Side-chain edits at the interface of a nanobody and a Thalassospira stress responsive protein

The starting design was a 114-residue nanobody (VHH) that set all three CDR loops against a largely helical face of its target, a stress responsive protein from Thalassospira. All structures and binding outcomes here are predictions, unsupported by any affinity measurement.

Target sequence: MIRHVVLLQFSGVTKPDDIKDVLGAIKANAVATPGMVGFAGGKNLQGGGLNQGFTHCYTLDFVDAKARDAYLDRLDNDETCWRLSDMTVGGLGGILSMNIDVTDITSSE

Starting binder sequence: QVQLQESGGGLVQAGGSLRLSCAASGSVHPDAAMGWYRQAPGKQREFVAISYRESTDYAGSVKGRFTISRDNAKNTVYLQMNSLEPEDTAVYYCNVWFLVREYWGQGTQVTVSA

Co-folded model of the target and the binder:
Amino acid sequence: MIRHVVLLQFSGVTKPDDIKDVLGAIKANAVATPGMVGFAGGKNLQGGGLNQGFTHCYTLDFVDAKARDAYLDRLDNDETCWRLSDMTVGGLGGILSMNIDVTDITSSE
Amino acid sequence: QVQLQESGGGLVQAGGSLRLSCAASGSVHPDAAMGWYRQAPGKQREFVAISYRESTDYAGSVKGRFTISRDNAKNTVYLQMNSLEPEDTAVYYCNVWFLVREYWGQGTQVTVSA
Repeated sequence: MIRHVVLLQFSGVTKPDDIKDVLGAIKANAVATPGMVGFAGGKNLQGGGLNQGFTHCYTLDFVDAKARDAYLDRLDNDETCWRLSDMTVGGLGGILSMNIDVTDITSSE
Repeated sequence: QVQLQESGGGLVQAGGSLRLSCAASGSVHPDAAMGWYRQAPGKQREFVAISYRESTDYAGSVKGRFTISRDNAKNTVYLQMNSLEPEDTAVYYCNVWFLVREYWGQGTQVTVSA
């Protein structure tokens, strides 16, 4: 299982309704993708200086990398999702992402 | 889908210059970052240079010798490599990044002879 994790530094001038619209479009593309098995997201509850400026997070779980790539292809074709880099501090610099193969790194092999 | 094609590699003597080009085809977003990485034999791929909006950045080992530029109308990024050293010998890869997706070229060989 591939877990796709995205942290976002939305700028202080970005309106909550615009955040809702863009994250809504991201969710819609995820739901439409065969092999997407989980979506979660929300505001960062950590309000202090230890959050490094990240205001929001979302995660997507995919059965495999092929499903994750099909989702990425959908994003390439959705202009609402393209607006995300206009809404973050420093554009792409306000977007941090990881893709992990979900394992228990604390267990034996 | 985005496809990347590097060109301009080759063999050059130390102290010489080369100019690499990378043409991106397909749907390249206007706010994409474009950059260059390299991989020498037996080493990990390393960052060389990146261009994003009005900003550029370079690896310390190439700063002052290499210059990145781009032509957004042609979706092309360039790497001007001056004062080349044998340590610059590597396969040079183009990279395009937007949001949470990146694309890589197949690479172009640069060989700097002593």

Residues are numbered sequentially along each chain, not by an antibody scheme. In CDR3, binder W97, F98 and L99 covered target W82, L84, S85 and L92, binder V100 reached the target's strands, and binder R101 paired with target D73 and D76. CDR1 met target W82 and S85, while CDR2 hydrogen-bonded to the target backbone at S85 and L92. Each trial was built on and compared with the baseline, the best design up to that point.

Trial 1 made A33S in CDR1, where alanine grazed target L92. Computed binding went down. The variant could not be placed reliably, so no contacts explain the loss.

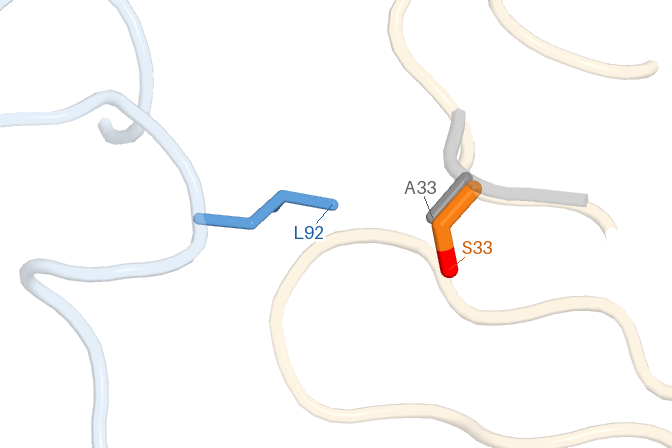
A33S near target L92, with the old side chain gray, the new one orange and target residues blue. Each close-up shows one of several predicted models, with close polar atoms joined by dashes; the text follows the consensus of the predictions, so the two can differ.

Trial 2 introduced L99Q at a leucine resting on target L84 and S85. The modelled interface deteriorated. Glutamine packed more widely and hydrogen-bonded to target S85 and the W82 backbone, but binder R53 lost its bond to the target backbone. The new bonds may not have repaid the cost of burying an amide.

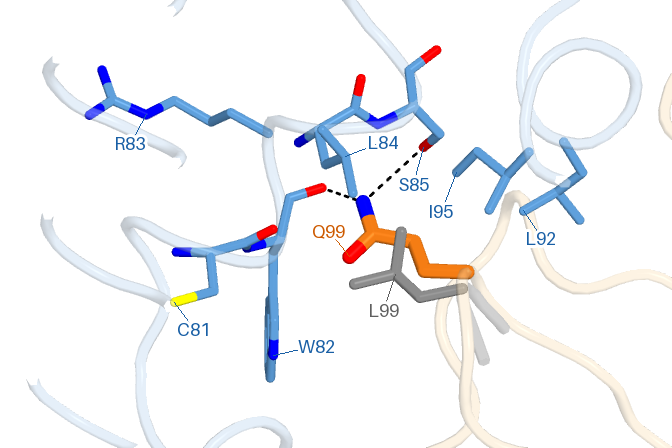
L99Q among target W82, L84, S85, L92 and I95.

Trial 3, F98Q, replaced a ring lying against target W82 and L92. Computed binding went up, and this became the baseline. Glutamine lay against target D76 and W82, while binder H29, D31 and R53 gained contacts with target E79, W82 and D86, respectively. Some contacts with target S85 and S97 lapsed, so the benefit may have come from a general resettling of the loops.

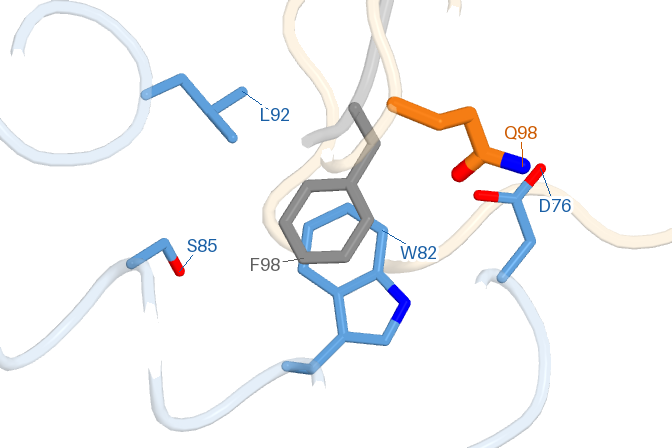
F98Q with target D76, W82, S85 and L92.

Trial 4 tested L99D, the leucine now sitting against target C81 and W82. The edit was computed to be strongly unfavorable. No dependable binding arrangement emerged, plausibly because a carboxylate is costly to desolvate among nonpolar side chains.

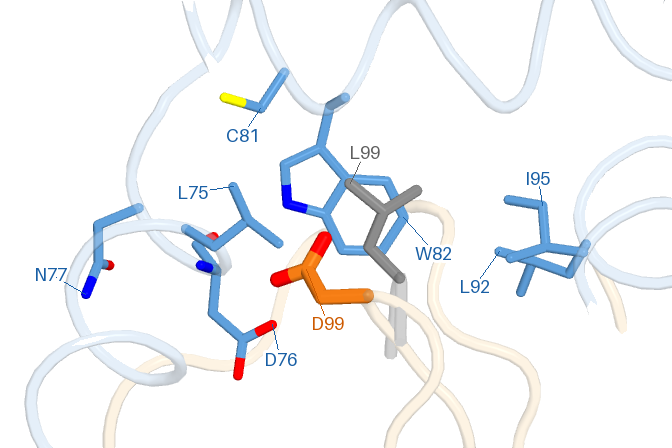
L99D superimposed on the baseline pose, near target L75, C81 and W82.

Trial 5 made W97R, where tryptophan leaned on target L92. The modelled interface improved, and the edit was carried forward. Arginine kept that packing and hydrogen-bonded to the target backbone at L92 and I95, probably because its flexible, donor-rich side chain suits exposed carbonyls. Binder R53 also gained a bond to target S85, while binder Y103 lost its bond to target D76.

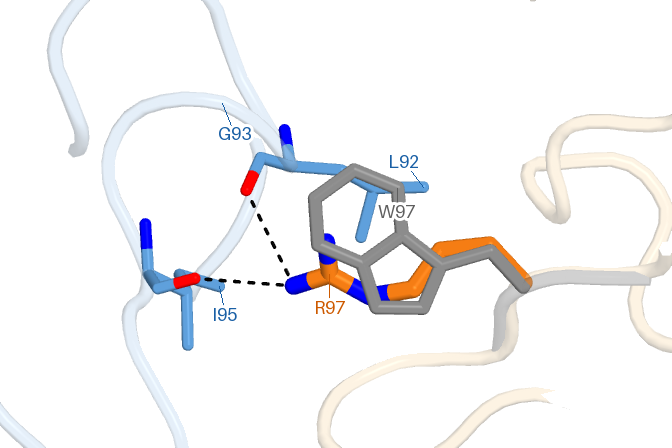
W97R beside target L92, G93 and I95.

Trial 6, Y52F, altered a CDR2 tyrosine that touched target G91 and L92 and hydrogen-bonded to the latter's backbone. Computed binding fell. Phenylalanine preserved the packing but not the bond, and binder R53 lost its backbone bond to target S85. The hydroxyl therefore seems to help anchor CDR2.

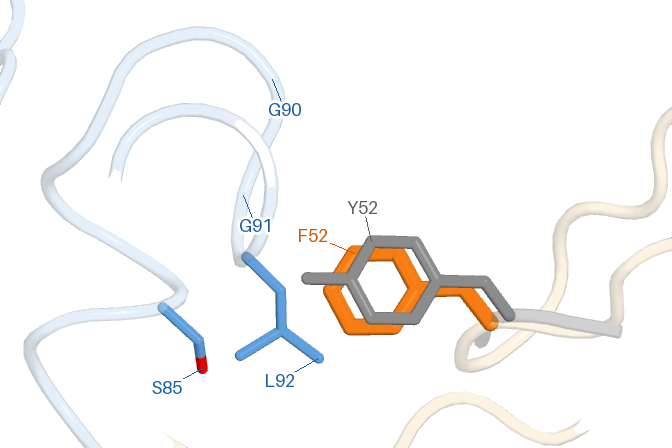
Y52F with target S85, G91 and L92.

Trial 7 combined P30R, Q98F and Y103Q. Binder P30 had no lasting partner, Q98 lay against target D76 and W82, and binder Y103 only brushed target D76. The combination was computed to be favorable and became the baseline. Arginine formed a salt bridge with target E79, the restored phenylalanine kept glutamine's partners, and binder Q103 made no steady contact. Binder H29 and A32 gained packing on target E79 and W82, respectively. No single edit can be credited from this comparison.

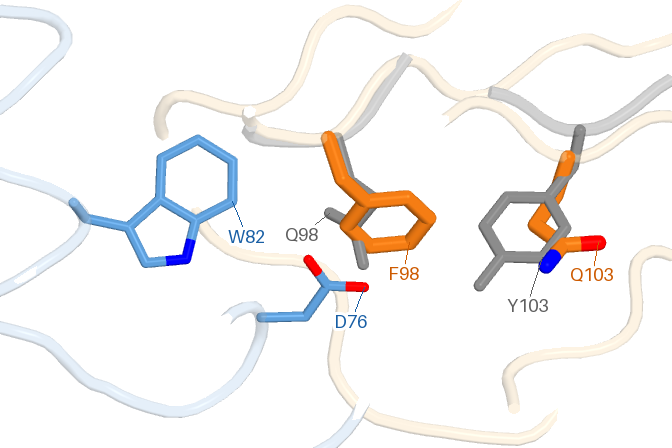
Q98F and Y103Q near target D76 and W82.

Trial 8, R30S, replaced the arginine paired with target E79. Computed binding was essentially unchanged, and the baseline kept arginine. Serine found no regular partner, which suggests that the salt bridge contributed little, as is common for ion pairs exposed to water.

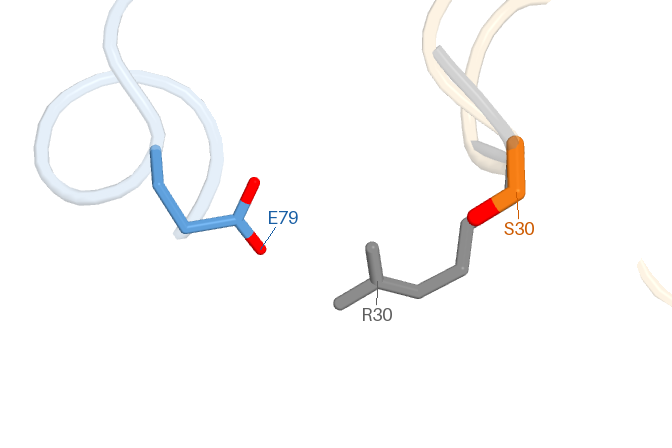
R30S beside target E79.

Trial 9 made V100Y, where valine touched target H4, V6 and L75 and bonded through its backbone to target S97. The modelled interface deteriorated. Tyrosine kept these contacts, spread onto target Y58, L72, L84 and I95, and hydrogen-bonded to target Y58. The contacts do not explain the decline, although crowding is possible.

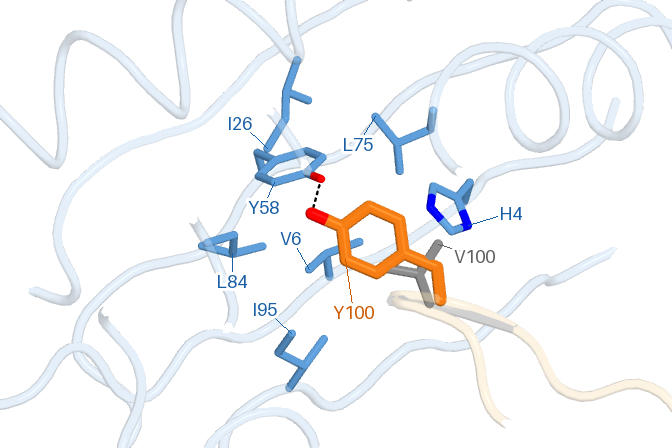
V100Y among target H4, V6, Y58, L75, L84 and I95.

Trial 10 tested S55L at a CDR2 serine with no persistent target contact. The edit was computed to be neutral and was not retained. Leucine was equally unengaged, as expected for a position outside the interface.

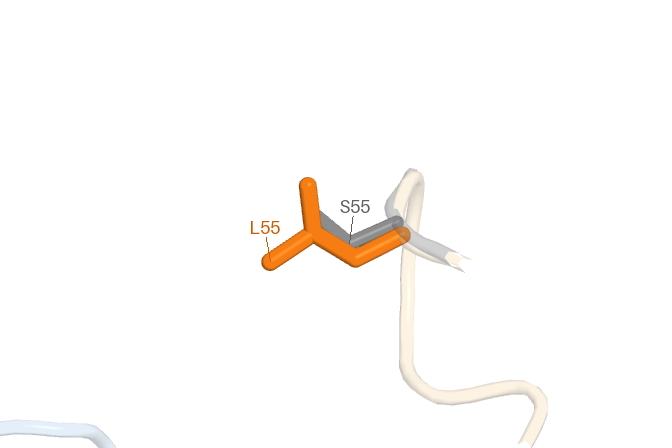
S55L, with no target residue close enough to draw.

Trial 11, V100M, returned to the valine nestled against target H4, V6 and L75. Computed binding held about level, and valine stayed. Methionine kept the backbone bond and extended the packing to target L72, I95 and S97. The site apparently accommodated a flexible chain better than a bulky ring, without rewarding the extra contact.

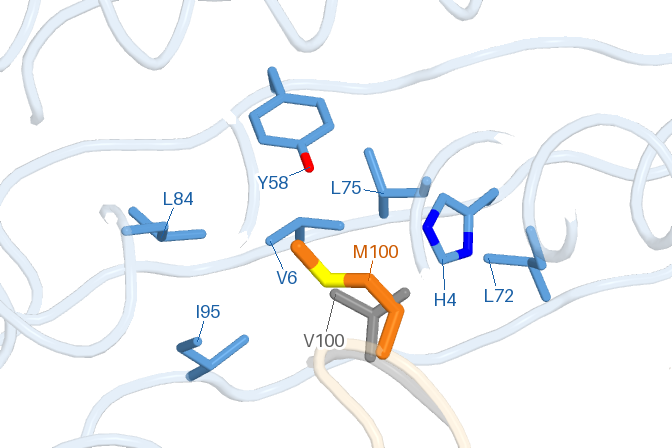
V100M among target H4, V6, L72, L75 and I95.

Trial 12 combined Y52D, R53H and F98H. The tyrosine had bonded to the backbone of target L92, the arginine had engaged target S85 and D86, and the phenylalanine had covered target D76 and W82. Computed binding dropped sharply. Binder H98 kept the ring's partners, but D52 and H53 both disengaged, and binder L99 left target L75. Loss of the CDR2 anchors is a likely cause, though the edits were not separated.

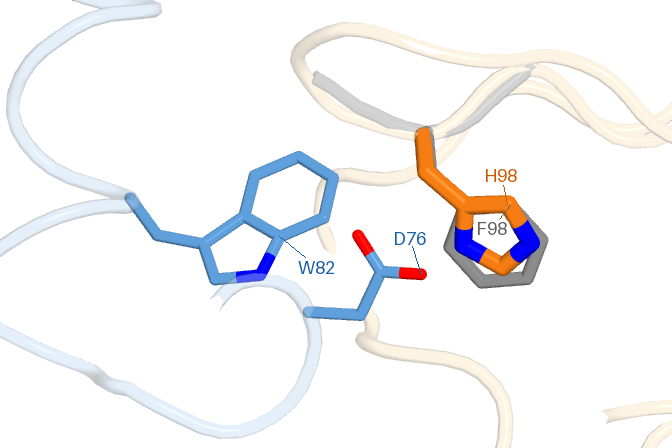
F98H against target D76 and W82.

Trial 13 brought together D31H, A32L and R97Y. The aspartate and alanine both touched target W82, the former close to the like charge of target D86, and the arginine bonded to the target backbone at L92 and I95. The modelled interface deteriorated markedly. Histidine stayed on target W82, but leucine and tyrosine made only glancing contacts, and binder R101 lost its salt bridge to target D73. Any relief of charge repulsion was probably outweighed by the lost bonds and packing.

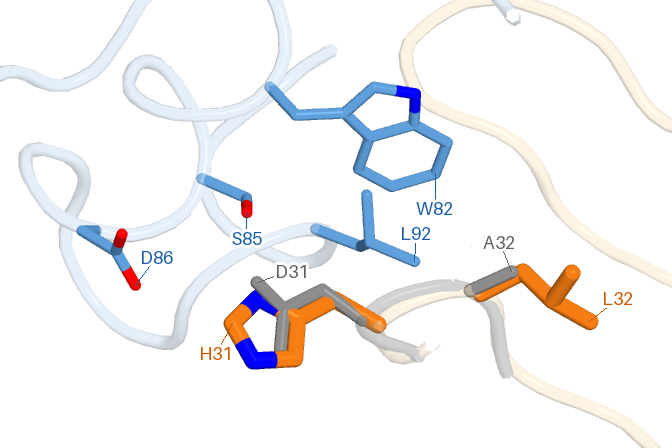
D31H and A32L with target W82, S85, D86 and L92.

Trial 14 made H29I, where histidine hydrogen-bonded to target E79 and packed against both it and target W82. This was computed to be highly unfavorable. Isoleucine only skimmed target W82, binder D31 and A32 came off that ring, and binder Q1 lost its backbone bond to target D73. Despite some new contacts nearby, the pattern suggests that histidine seated CDR1 as a whole.

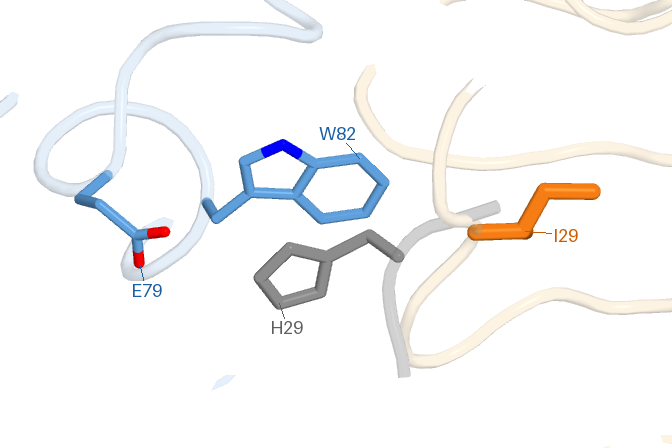
H29I beside target E79 and W82.

Trial 15 combined H29T, R53K and L99Q. The histidine had contacted target E79 and W82, the arginine target S85 and D86, and the leucine target L75, C81 and W82. Computed binding went down steeply. No trustworthy complex was obtained, so the loss cannot be apportioned, although single edits at binder positions 29 and 99 had already been unfavorable.

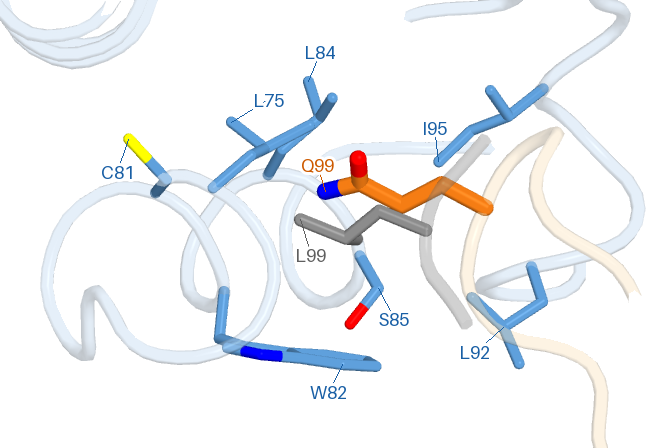
L99Q superimposed on the baseline pose, near target L75, C81, W82 and L84.

Trial 16, H29Y, again replaced the histidine spanning target E79 and W82. The modelled interface deteriorated severely. Tyrosine held no stable contact, and binder Q1, R30 and D31 lost their interactions with target D73, E79 and W82, respectively. Aromatic character alone seems insufficient, and histidine's combination of compact ring and hydrogen-bonding nitrogens probably mattered.

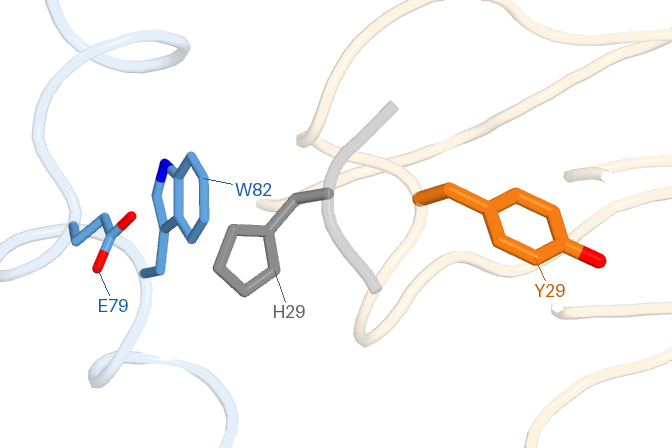
H29Y beside target E79 and W82.

Trial 17 tested R101K at an arginine that lay on target L72 and formed salt bridges with target D73 and D76. Computed binding declined. Lysine retained these contacts, but binder V100 slipped off target L75. The broader guanidinium group may position CDR3 in a way that charge alone cannot.

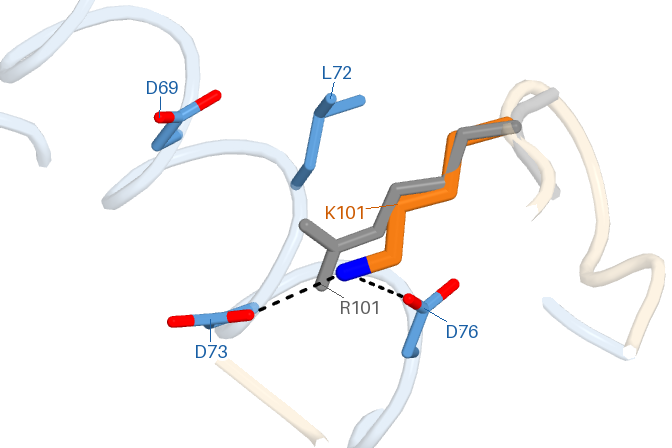
R101K with target D69, L72, D73 and D76.

Trial 18 combined H29S, F98Q and Q103Y. The histidine had engaged target E79 and W82, the phenylalanine had touched target D76 and W82, and the glutamine had no fixed partner. The set was computed to be very unfavorable. Binder Q98 and Y103 both hydrogen-bonded to target D76, and serine still touched target W82, but binder positions 29 and 30 lost hold of target E79. Because Q98 and Y103 had belonged to an earlier baseline, H29S is the likeliest cause, though it was not isolated.

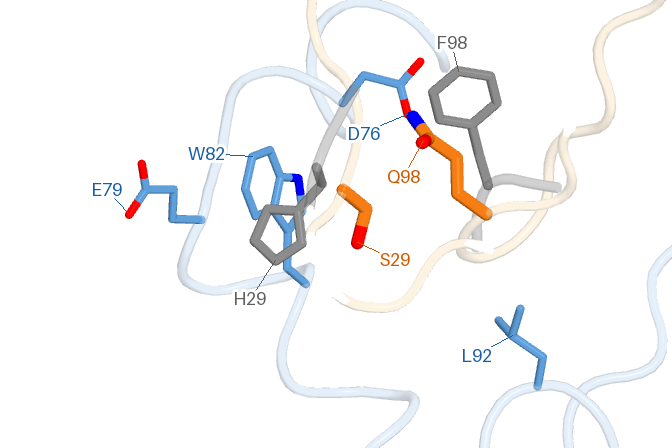
F98Q and H29S with target D76, E79, W82 and L92.

Trial 19 made L99F, where leucine fitted against target L75, C81 and W82. Computed binding went down. Phenylalanine traded target W82 for L84 and I95, and binder V100 shifted its packing from target L75 to S97. Together with the glutamine and aspartate results, this suggests a site selective for both nonpolar character and size.

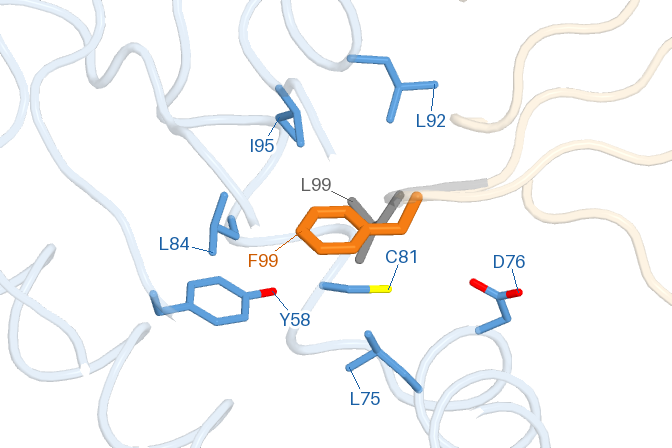
L99F among target L75, C81, L84 and I95.

The best design overall came from trial 7 and carried P30R, W97R and Y103Q, with binder position 98 back at phenylalanine. Its computed binding was far above that of the start, and its interface was predicted with confidence.

Final binder sequence: QVQLQESGGGLVQAGGSLRLSCAASGSVHRDAAMGWYRQAPGKQREFVAISYRESTDYAGSVKGRFTISRDNAKNTVYLQMNSLEPEDTAVYYCNVRFLVREQWGQGTQVTVSA

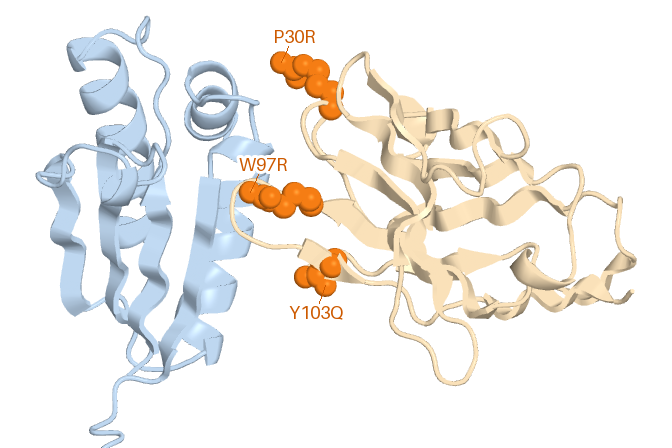
The final complex, with the target pale blue, the binder pale orange and side chains that differ from the start as orange spheres.

The predictions favor a binder that surrounds modest hydrophobic side chains with well-placed polar ones. In CDR3, that means leucine at 99 against target L75, C81 and W82, and valine or methionine at 100 against target H4 and V6. They favor arginine on either side, at binder position 97 for the target's L92 and I95 backbone and at binder position 101 for target D73 and D76. In the other loops, they favor binder H29 against target E79 and W82, and the hydroxyl of binder Y52 toward the target L92 backbone. Binder R53 probably helps at target S85 and D86, although it was never edited alone.

Binder positions 30 and 55 appeared tolerant, and both phenylalanine and glutamine served at 98, depending on the surrounding sequence. The predictions argue against replacing binder H29, stripping the CDR2 hydrogen bonds, using lysine at 101, placing polar or acidic groups at 99, or putting aromatic rings at 99 or 100, even where these add contacts.